Side-chain swaps in an antibody against a universal stress protein

The target was a universal stress protein family member from Actinomycetes, possibly a single domain of the full protein. Its site comprised helical stretches and adjoining loops, where nonpolar side chains lay beside acidic ones.

Target sequence: MTVCVGYVRTGEGRAALGFAIRECTVRSDQLLVVVTEEVAATAEFAADLALAEASLRQRGVEVRTVGSDNNAASELIDLSYEDTTDLLVIGLRRRSPAGKLVMGSTSQQVLLAAGCPVTAVKAPVQPART

The binder was an antibody Fv, with this starting sequence: VH: QVQLVQSGAEVKKPGASVKVSCKASGYTFTDYLMHWVRQAPGQGLEWMGRIYAIVGLAKYAPRLQDRVTMTRDTSTSTVYMELSSLRSEDTAVYYCARNNPRRGSLDYWGQGTTVTVSS VL: DVVMTQSPLSLPVTLGQPASISCKSSQSLLDFNGRQMLNWFQQRPGQSPRRLIYEASIRASGVPDRFSGSGSGTDFTLKISRVEAEDVGVYYCMQSLVYPWTFGQGTRLEIK

Numbering runs sequentially along each chain rather than by an antibody scheme. All structures and binding outcomes here were computed, and none was measured.

At the start, CDR-H2 of VH lay against the target helices, around A73 to D78 and at L112 and A113. CDR-H3 covered target Y81, while CDR-L1 of VL faced the target loop from E82 to T84.

The first mutant swapped F to K at position 32 of VL, in CDR-L1, and predicted affinity rose. The phenylalanine had rested against target L32, L79 and E82, whereas the lysine only grazed L32, E82 and T84. Elsewhere, VH L57 gained contact with target Q109, and VL R35 lost its salt bridge to target E82. A positive charge may suit this acidic region better than an aromatic ring, although the contacts alone did not explain the gain. The swap was kept.

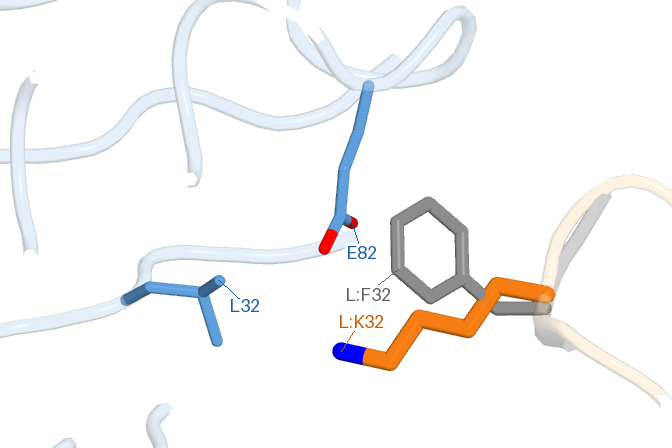
F to K at VL position 32 near target L32 and E82, with the old binder laid onto the new pose, the old side chain gray, the new one orange and target residues blue. In every panel, a dashed line is a polar contact in that particular model; the text goes by what most predictions agree on, which may be fewer bonds.

Swapping Y to Q at position 52 of VH, in CDR-H2, made the modelled interface deteriorate sharply. The tyrosine had pressed against target I77 and hydrogen-bonded to D78. With glutamine, the antibody could not be placed reliably, so its contacts were unknown. Glutamine can form hydrogen bonds, but probably could not replace the ring's broad surface. Tyrosine stayed.

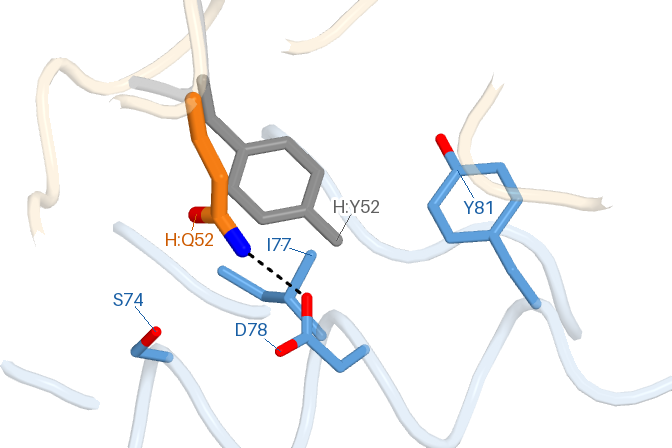
Y to Q at VH position 52, with target S74, I77, D78 and Y81.

Next came N to G at position 33 of VL, which was expected to enhance affinity. In the best design so far, this CDR-L1 asparagine lay against target D83, and glycine only skimmed D83 and T84. VH K59 gained a salt bridge to target D78, while VL K32 came near the similarly charged target R64. Removing the side chain may have let the antibody settle more favorably against the helix. The glycine was carried forward.

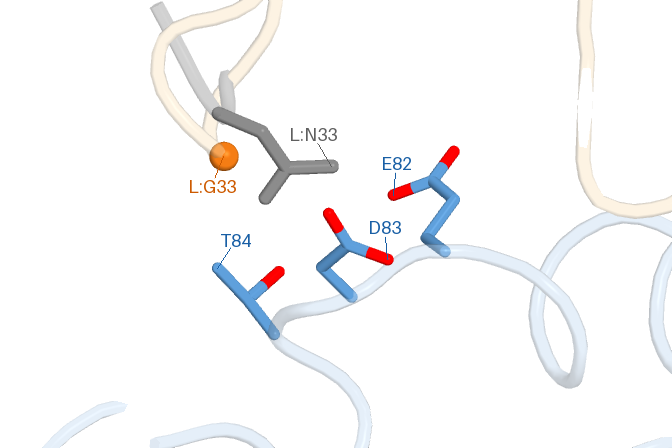
N to G at VL position 33, with target E82, D83 and T84.

With L to S at position 57 of VH, predicted affinity fell steeply. This CDR-H2 leucine had nestled against target A73, S74 and Q109, and the serine mutant yielded no trustworthy model of the complex. A small polar side chain presumably could not fill the space where those helical stretches met. Leucine was retained.

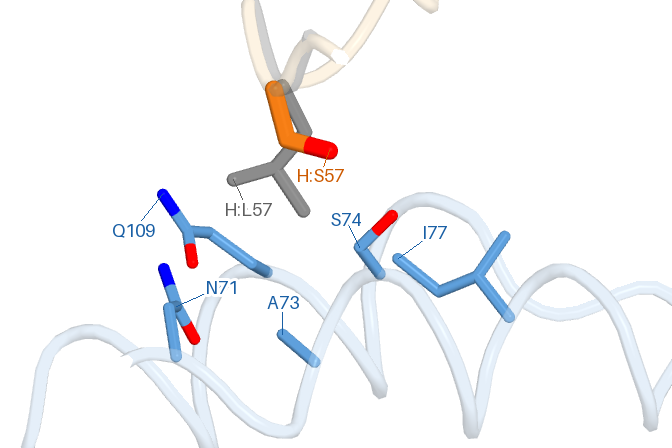
L to S at VH position 57, with the mutant laid onto the earlier design's pose beside target N71, A73, S74, I77 and Q109.

A swap of Y to H at position 99 of VL, in CDR-L3, left predicted affinity about the same. Either ring made only glancing contact with target D78, suggesting a peripheral position. VH L57 lost contact with target Q109 and VH K59 lost its bridge to target D78, without evident cost. The swap was not adopted.

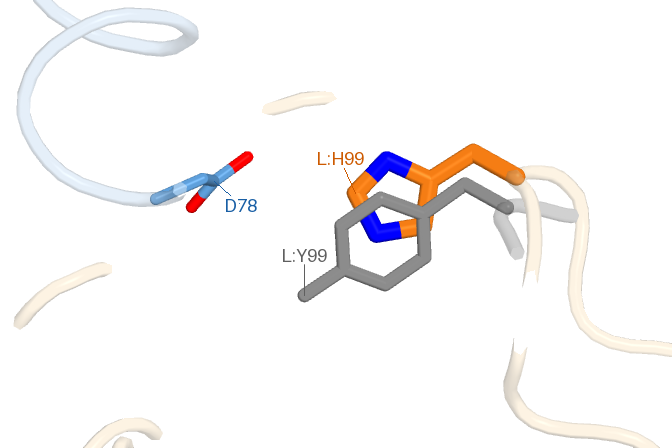
Y to H at VL position 99, with target D78.

The mutant with Y to F at position 52 of VH was expected to reduce affinity. Phenylalanine preserved the packing against target I77 but lacked the hydroxyl that had bonded to D78. Because that hydroxyl is the only difference between the two side chains, the comparison suggested that the hydrogen bond mattered. Tyrosine again stayed.

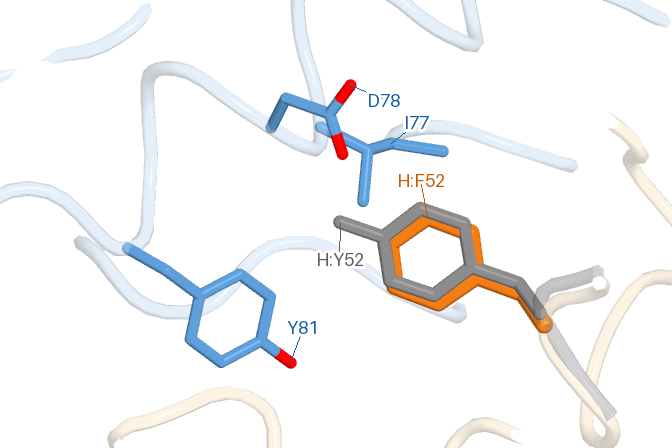
Y to F at VH position 52, with target I77, D78 and Y81.

After K to H at position 32 of VL, the modelled interface was about as good as before. Histidine removed the close approach of like charges at target R64, and both touched and hydrogen-bonded to target E82. However, VH K59 lost its bridge to target D78, so gains and losses may have balanced. Lysine remained.

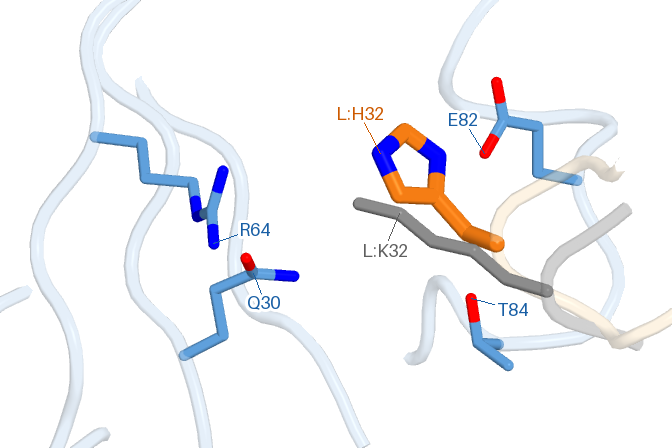
K to H at VL position 32, with target Q30, R64, E82 and T84.

Swapping P to Y at position 101 of VH, in CDR-H3, caused a large fall in predicted affinity. Both residues lay against target Y81, and the only new feature was VL D31 approaching the likewise negative target D83. Those contacts hardly accounted for so large a loss. Proline restricts the backbone and may have held the loop in a useful shape, or tyrosine may have been too bulky. Proline was kept.

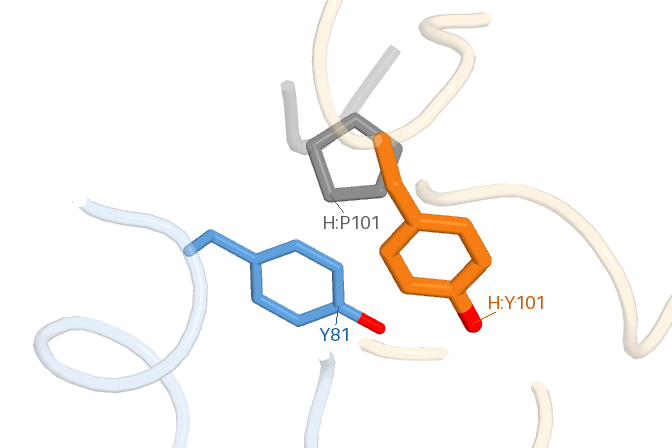
P to Y at VH position 101, with target Y81.

With Y to M at position 52 of VH, the modelled interface deteriorated. Methionine fitted against target S74 and I77 but made no hydrogen bond to D78, which also lost its bridge from VH K59. Taken with the glutamine and phenylalanine mutants, this suggested that the position favored packing and a polar tip together, as tyrosine provided. The mutant was set aside.

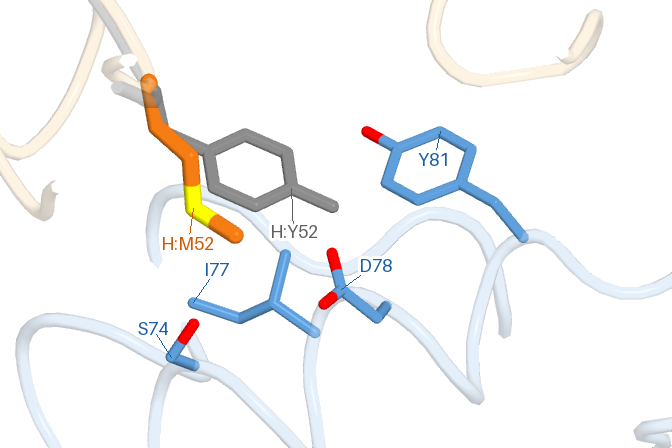
Y to M at VH position 52, with target S74, I77, D78 and Y81.

The next mutant swapped G to K at position 104 of VH, and the modelled interface improved. The CDR-H3 glycine had made no consistent contact with the target, whereas lysine reached target E82 and formed a salt bridge. That pairing probably outweighed any repulsion from VL D31, which now also sat near E82. This became the best design so far.

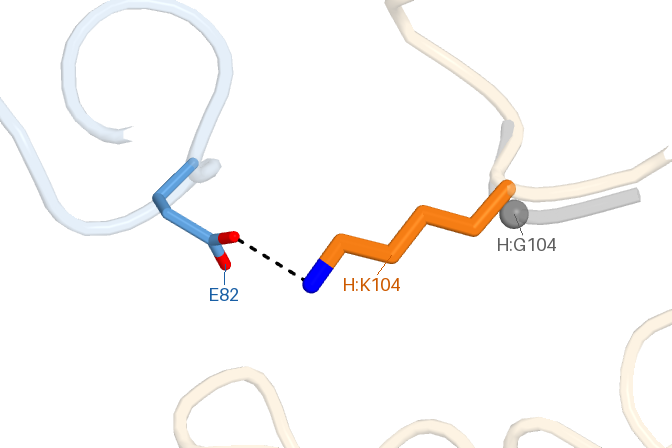
G to K at VH position 104, with target E82.

Swapping D to N at position 31 of VL, in CDR-L1, made little difference to predicted affinity. The aspartate had placed a negative charge near target E82, while neutral asparagine merely brushed E82 and D83. The apparent repulsion may have cost little, perhaps because VH K104 offset it. Aspartate stayed.

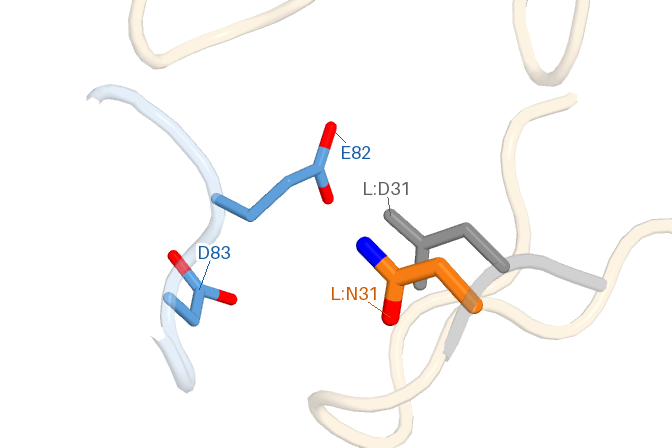
D to N at VL position 31, with target E82 and D83.

With I to V at position 54 of VH, in CDR-H2, predicted affinity held steady. Isoleucine had covered target L112 and A113, and the shorter valine reached only A113. The extra reach seemed dispensable, possibly because neighboring VH V55 served the same nonpolar patch. Isoleucine was retained.

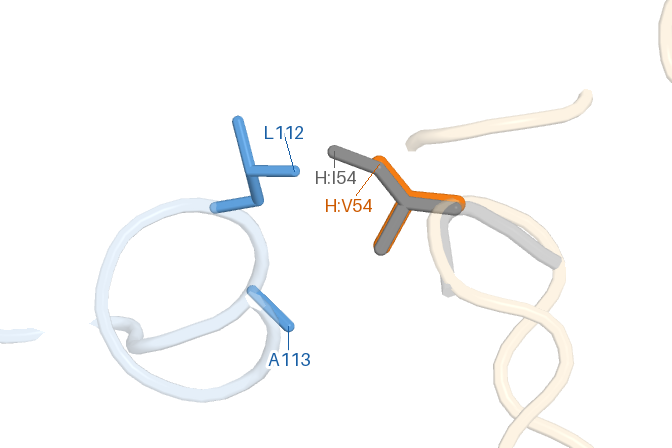
I to V at VH position 54, with target L112 and A113.

A swap of K to G at position 32 of VL was expected to leave affinity much as it was. Lysine had been near target R64, and glycine made only faint contact with target T84. Since lysine, histidine and glycine fared alike, the earlier gain here probably owed more to removing phenylalanine than to adding charge. The design kept its lysine.

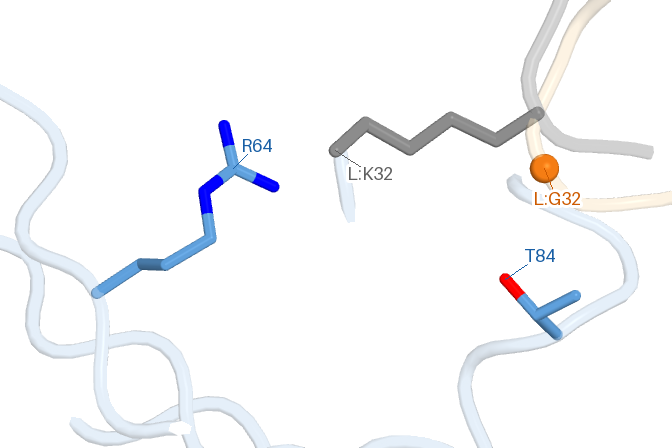
K to G at VL position 32, with target R64 and T84.

After G to S at position 33 of VL, the modelled interface neither improved nor deteriorated appreciably. Glycine had scarcely reached target T84, while serine leaned on target D83. The position evidently tolerated a small side chain, so glycine's special flexibility seemed unnecessary. The swap was not carried forward.

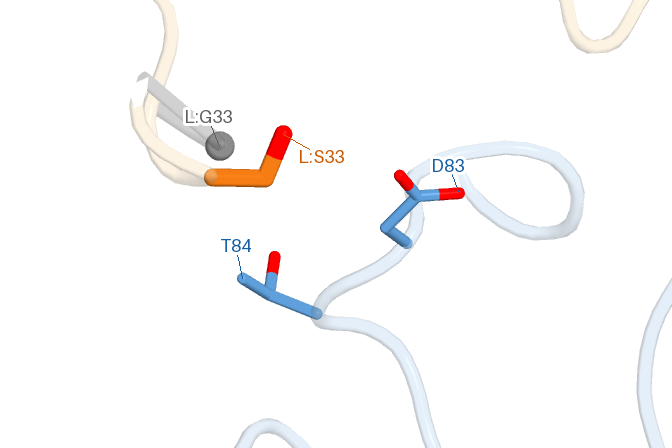
G to S at VL position 33, with target D83 and T84.

Swapping D to K at position 31 of VL left predicted affinity essentially unchanged. In place of a like-charge encounter, lysine lay against target E82 and formed a salt bridge with it. Meanwhile, VH K59 lost its bridge to target D78, and VL K32 was no longer close to target R64. With VH K104 already paired to E82, another partner may have added little. Aspartate remained.

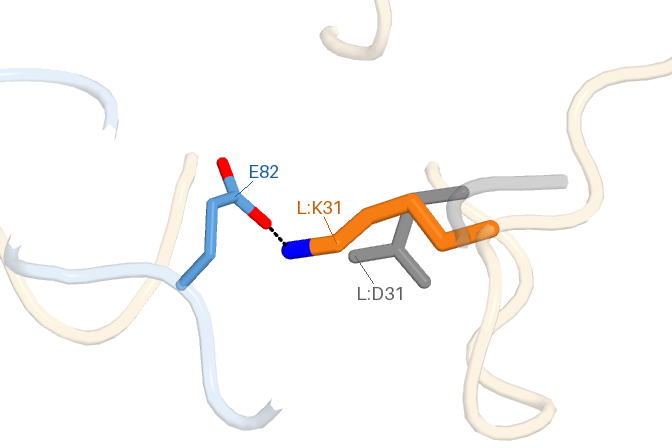
D to K at VL position 31, with target E82.

The best design overall combined F to K at VL position 32, N to G at VL position 33 and G to K at VH position 104. Its predicted affinity was far above that of the start, and its interface was modelled with confidence.

Final sequence: VH: QVQLVQSGAEVKKPGASVKVSCKASGYTFTDYLMHWVRQAPGQGLEWMGRIYAIVGLAKYAPRLQDRVTMTRDTSTSTVYMELSSLRSEDTAVYYCARNNPRRKSLDYWGQGTTVTVSS VL: DVVMTQSPLSLPVTLGQPASISCKSSQSLLDKGGRQMLNWFQQRPGQSPRRLIYEASIRASGVPDRFSGSGSGTDFTLKISRVEAEDVGVYYCMQSLVYPWTFGQGTRLEIK

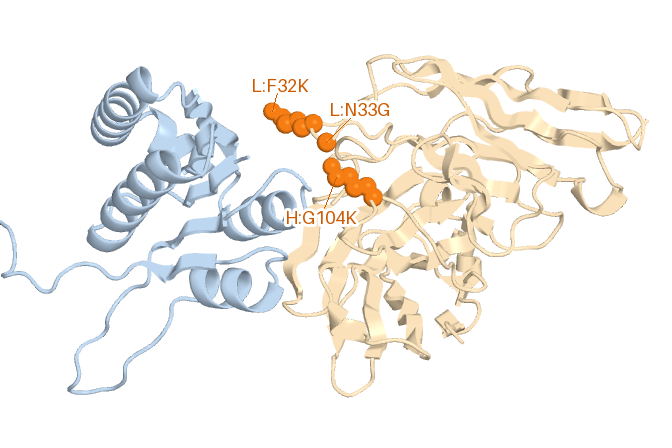
The whole final complex, with the target pale blue, the binder pale orange and side chains that differ from the start as orange spheres.

For this target, the predictions favored an interface carried mainly by VH. They preferred tyrosine at position 52 to engage both target I77 and D78, leucine at 57 against the helices, proline at 101 beside target Y81, and lysine at 104 to pair with target E82. Either isoleucine or valine served at VH position 54. Though never swapped, VH R50 and K59 met the acidic patch of target E75 and D78, VH R102 engaged target Y81 and the G115 backbone, and VL R35 paired with target D83.

In VL, the predictions accepted lysine, histidine or glycine at position 32, glycine or serine at 33, and either charge or none at 31. They argued against phenylalanine at VL 32 and asparagine at VL 33, against losing the ring or hydroxyl at VH 52, and strongly against serine at VH 57 or tyrosine at VH 101.